The target is a DUF192 domain-containing protein from Candidatus Micrarchaeota. Its binding site combines a short helix, which mixes greasy and positively charged side chains, with the loops around it.

Target sequence: MSFPAEFEIADTMLKRARGLMFRSKIEKPLLFILPSESRESSTIHSFFVAFPFDAVFLNSKGIVVDIRENIQPFTLRITPVKPAKYIIELRAGEVRRRKIRIGSKLLRKAYI

The starting design was a 72-residue helical minibinder: NGLRELHRELAEILLGRMGVDPSASPRELRRAVEAAAEESRRERAAGDEGEDDERVDELIVSFLLAYVEAQQ

Predicted complex (target, then binder):
Amino acid sequence: MSFPAEFEIADTMLKRARGLMFRSKIEKPLLFILPSESRESSTIHSFFVAFPFDAVFLNSKGIVVDIRENIQPFTLRITPVKPAKYIIELRAGEVRRRKIRIGSKLLRKAYI
Amino acid sequence: NGLRELHRELAEILLGRMGVDPSASPRELRRAVEAAAEESRRERAAGDEGEDDERVDELIVSFLLAYVEAQQ
């Protein structure tokens, strides 16, 4: 299976709020399980994140609906173009290396 | 002024990710933030690897409660 890798899971209120804040690096992809499928709940930021990263936004079917590559530190209000239920945050460049594209199905039912 | 705007904008994003409506009343926001803190404490009691995460969680909770108090 080309994806998934082993994920760190953000499935509680503060895990979702904390995200990558105050980390030195991404050791494994971070999967956010959002409380609803909306543009508002899937808005992200990079304040207190000291390194660039890639973000992949997925609908409730695990299909990629938006991609933001190389998000720089201190970026506020990164909102996906379509509602997302899941977000995967990856090391910068991993979207390109893994050939992730809009329309890719990255998540299976076990995560949904 | 600029710091207040950043405080508000970041607080709203964090609340949204938590599943909390940022436009809710200060009382509702406080209740939600306190519930999140309790959830985090329960999760940590089940595991030991949250020491740095505990500190960040405490910072986030304080940050959000300060925001809520400013709404009054």
């Amino acid at each position: 299976m080309s994806f998934p890798a082993e994920f760190e899971i953000a499935d509680t209120m503060l895990k979702r709020a904390r995200g990558l804040m105050f980390r030195s690096k991404i050791e494994k992809p971070l999967l956010f399980i959002l409380p609803s499928e909306s543009r508002e709940s899937s808005t992200i930021h990079s304040f207190f994140v000291a390194f660039p990263f890639d973000a992949v936004f997925l609908n409730s079917k695990g299909i990629v609906v938006d991609i933001r590559e190389n998000i720089q530190p201190f970026t506020l209000r990164i909102t996906p173009v379509k509602p997302a239920k899941y977000i995967i945050e990856l090391r910068a460049g991993e979207v390109r290396r893994r050939k992730i594209r809009i329309g890719s199905k990255l998540l299976r039912k076990a995560y949904i | 002024n600029g710091l207040r705007e950043l405080h508000r904008e970041l607080a709203e994003i964090l609340l949204g990710r938590m599943g909390v409506d940022p436009s809710a009343s200060p009382r509702e926001l406080r209740r939600a933030v306190e519930a999140a803190a309790e959830e985090s404490r329960r999760e940590r009691a089940a595991g030991d690897e949250g020491e740095d995460d505990e500190r960040v969680d405490e910072l986030i909770v304080s940050f959000l409660l300060a925001y809520v108090e400013a709404q009054q």

Nothing here was measured at the bench: both the structures and the binding outcomes are computed predictions. Each step made one or more swaps in the parent, meaning the best design so far.

The first step paired G16→R in binder helix 1 with D53→E in helix 3, and predicted binding went up. The glycine had only grazed target P35 and S41, whereas arginine reached target E40, a plausible neighbour for a positive side chain. Binder E53 stayed against target R18 but lost the aspartate's salt bridge. This step alone could not separate the swaps, and both went into the new parent.

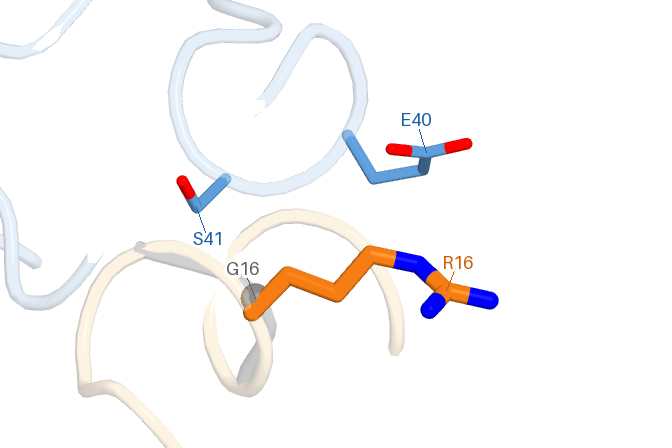
G16→R near target E40 and S41, with the old side chain in gray, the new one in orange and target residues in blue. Each close-up shows one of several predicted models, with close polar atoms joined by dashes; only those that persist from model to model count as bonds in the text.

The V61→L swap in helix 3 left predicted affinity about where it was. Valine and leucine both rested on target L14, so the extra carbon apparently added little to an existing greasy contact. The parent kept valine.

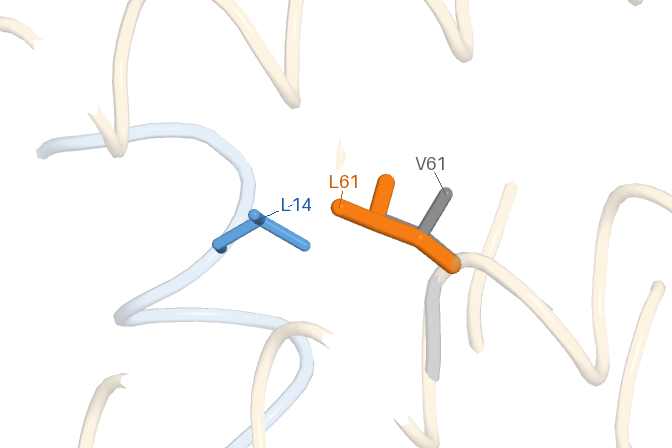
V61→L beside target L14.

Next came E9→F in helix 1 with V61→I, a variant predicted to bind far worse. Phenylalanine lay against target L76 and R77 but could not replace the glutamate's salt bridge to R77, while isoleucine still touched target L14. The lost charge pair was a reasonable suspect, though either swap could have contributed. Neither was kept.

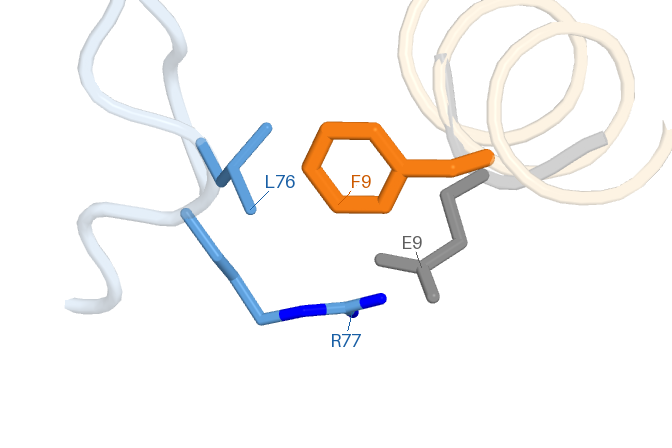
E9→F beside target L76 and R77.

The R17→Q variant, in helix 1, looked like a better binder in the model and became the parent. Glutamine kept a backbone hydrogen bond to target R16 and formed a hydrogen bond to the backbone of target T43. It gave up the arginine's other contacts, including packing against target R16 and F32 and a salt bridge to target E89. A shorter, neutral side chain may simply sit more comfortably beside the target's own arginine.

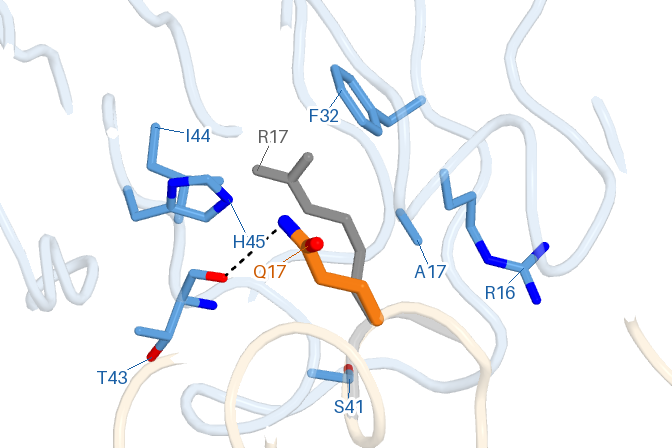
R17→Q among target residues including R16, F32 and T43.

The L14→M change in binder helix 1 seemed to do nothing for predicted binding. Methionine kept the leucine's contact with target A17 and also reached target M21, but binder I60 lost touch with that same residue. The trade may have cancelled out, and leucine stayed.

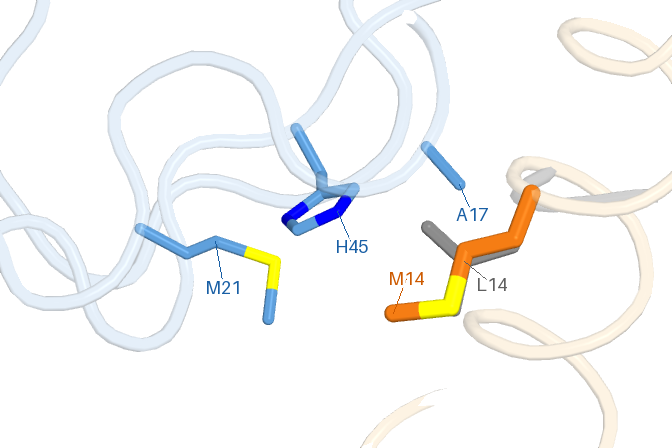
L14→M with target A17, M21 and H45.

With R16→Y in helix 1 and E39→M in helix 2, the binder roughly matched the parent in the predictions. Tyrosine leaned on target E40 as arginine had, hinting that a positive charge was not essential there. Methionine stayed against target T12 but lost the glutamate's hydrogen bond to the backbone of target M13. The parent was unchanged.

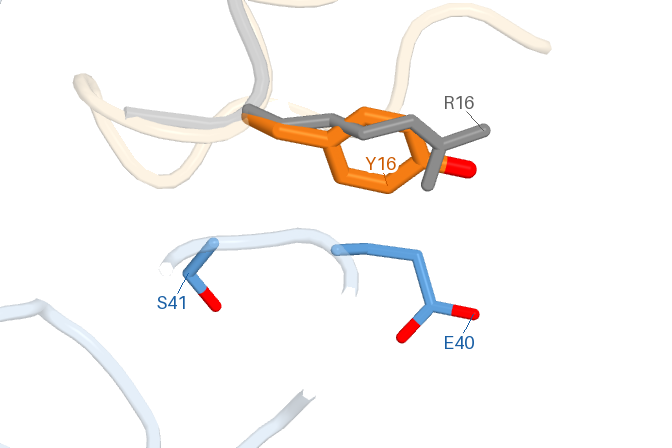
R16→Y near target E40 and S41.

A note on E43→D in helix 2: computed binding stayed put. The shorter acid still hydrogen-bonded to target T12, though it no longer nestled against it. Glutamate was retained.

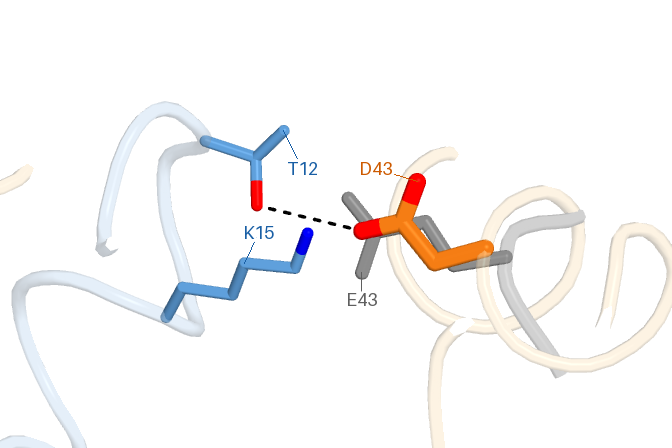
E43→D near target T12 and K15.

The E43→T swap spared predicted affinity too, and was not carried forward. Threonine only brushed target T12, with no hydrogen bond, which suggests that this bond had contributed little.

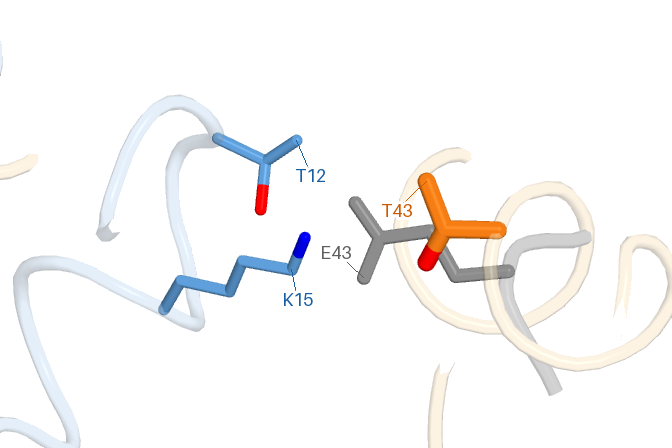
E43→T near target T12 and K15.

So here was the deal with Q17→E plus M18→N, neighbours in helix 1: the variant was predicted to bind far worse. Glutamate lacks glutamine's amide donor, and the hydrogen bond to the backbone of target T43 vanished. Asparagine still touched target M13 and hydrogen-bonded to target R16, but lost the methionine's packing against target L14 and A17. Either loss could have mattered, and both swaps were dropped.

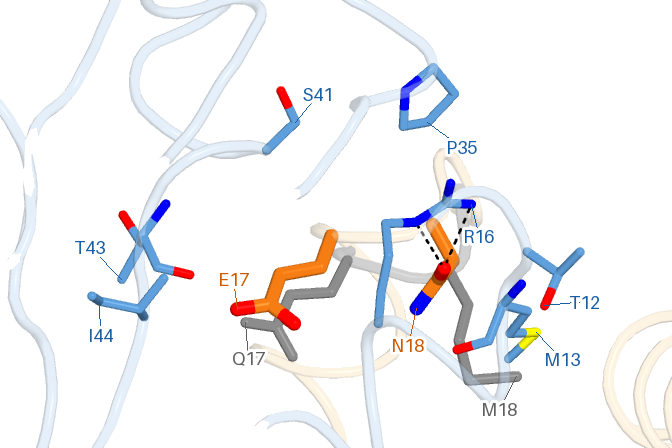
Q17→E and M18→N among target residues including M13, R16 and T43.

The E49→I variant, in the loop between helices 2 and 3, looked like a better binder than the parent in the predictions, and replaced it. Glutamate had formed salt bridges with target K15 and R18, while isoleucine scarcely reached either. The contacts do not explain this gain.

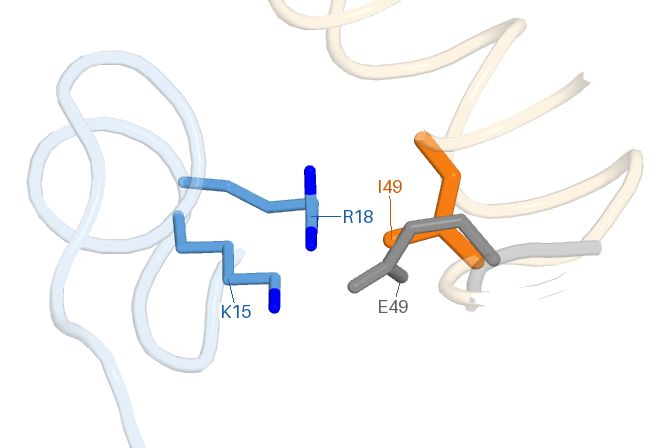
E49→I near target K15 and R18.

The L10→Y change in helix 1 seemed to hurt modelled binding. Leucine had rested on target H45; tyrosine also reached target F47, F48 and L76, but binder I13 lost its own contact with H45. The larger, more polar ring may have disturbed its neighbour's fit, and the parent kept leucine.

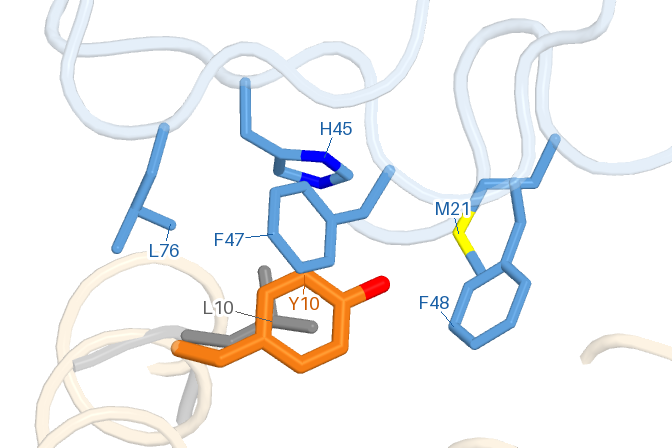
L10→Y among target M21, H45, F47, F48 and L76.

With A36→T in helix 2, the binder fell far short of the parent's predicted binding. Threonine touched target M13 and L14, as alanine had, but binder E39 lost its hold on target T12 and M13, and binder M18 came away from target L14. A branched side chain probably needed more room than this spot offered, and alanine stayed.

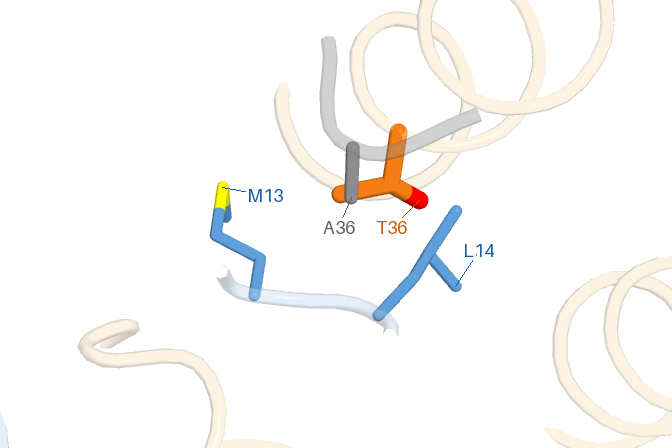
A36→T beside target M13 and L14.

As for I60→F in helix 3, computed binding went sharply down. Isoleucine had fitted among target L14, A17, R18 and M21. Phenylalanine lost the contact with target L14, and binder M18 and A36 also shed contacts with the target's helix. The ring was plausibly too bulky for this cluster and was not kept.

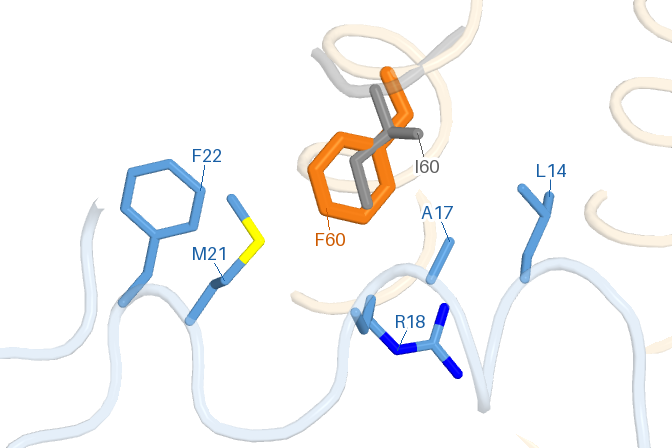
I60→F among target L14, A17, R18, M21 and F22.

The E53→D swap, a return to the starting residue, left predicted affinity about level. Aspartate regained the salt bridge to target R18 with no evident benefit, so the parent kept glutamate. This points to G16→R as the likelier source of the first step's gain, although the parent had changed since then.

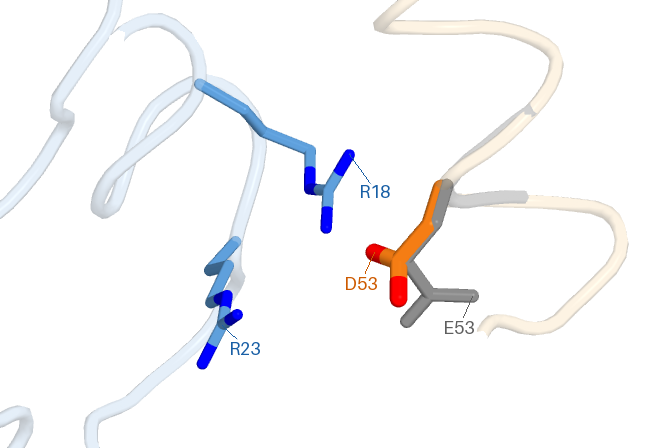
E53→D near target R18 and R23.

The I13→M variant, in helix 1, was predicted to bind the target worse. Both side chains touched target T43, H45, L76 and R77, so the partners alone do not explain the drop, though binder M18 did lose contact with target L14. Stiffer, branched isoleucine may fill this space better than flexible methionine, and it stayed.

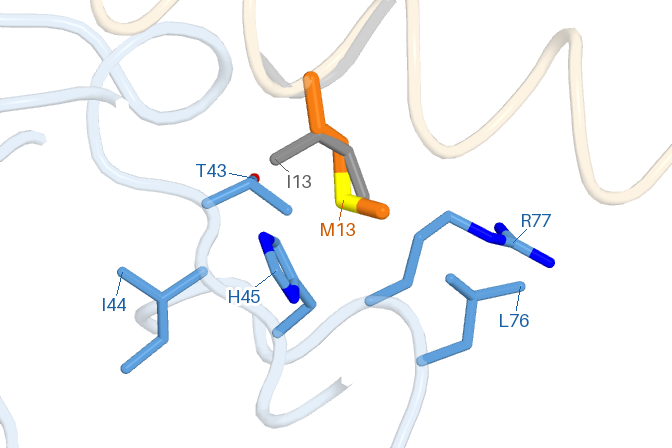
I13→M among target T43, I44, H45, L76 and R77.

The E9→F variant, this time without a second swap, looked like a worse binder than the parent in the model and was set aside. The salt bridge to target R77 again gave way to packing, and binder I13 lost contact with target L76 and R77. That supports a real role for the acid. The earlier pairing with V61→I fell further, but from a different parent, so the extra loss cannot be firmly pinned on isoleucine.

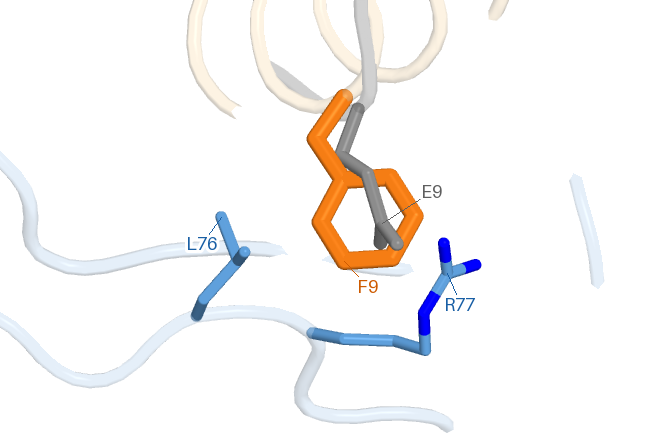
E9→F with target L76 and R77.

The best design overall carried G16→R, R17→Q, E49→I and D53→E. It was predicted to bind far better than the starting design, with a confidently modelled interface.

Final sequence: NGLRELHRELAEILLRQMGVDPSASPRELRRAVEAAAEESRRERAAGDIGEDEERVDELIVSFLLAYVEAQQ

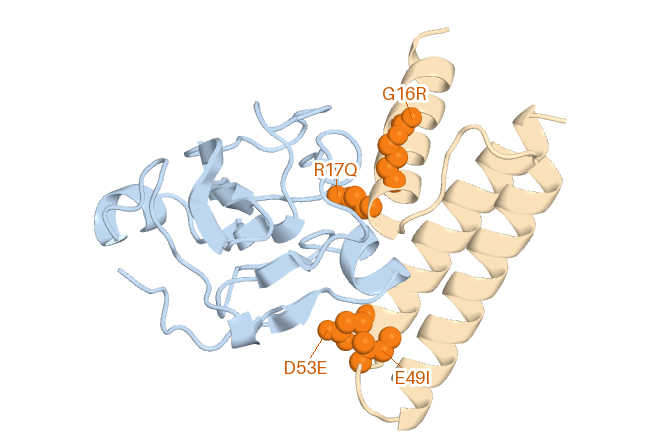
The whole final complex, with the target in pale blue, the binder in pale orange and the side chains that differ from the start as orange spheres.

So what does this target want? Around its short helix, the predictions favor closely fitted hydrophobic side chains: a small alanine at binder position 36 and isoleucine at 60, alongside binder L14, M18 and V61. Against the target's loops, they favor leucine at binder position 10, isoleucine at 13 and glutamate at 9 to pair with target R77. They also favor a neutral glutamine at 17, able to hydrogen-bond to the backbone of target T43, and probably a side chain at 16 long enough to reach target E40.

Binder positions 14, 43 and 53 tolerated the swaps tried, as 61 did leucine, and isoleucine was preferred to glutamate at 49. The predictions argue against aromatic rings at 9, 10 and 60, extra bulk at 36, methionine at 13, and an acid at 17 combined with asparagine at 18. More contacts or extra salt bridges were no guarantee of better predicted binding, and many of the costly swaps also unsettled the contacts of other binder residues.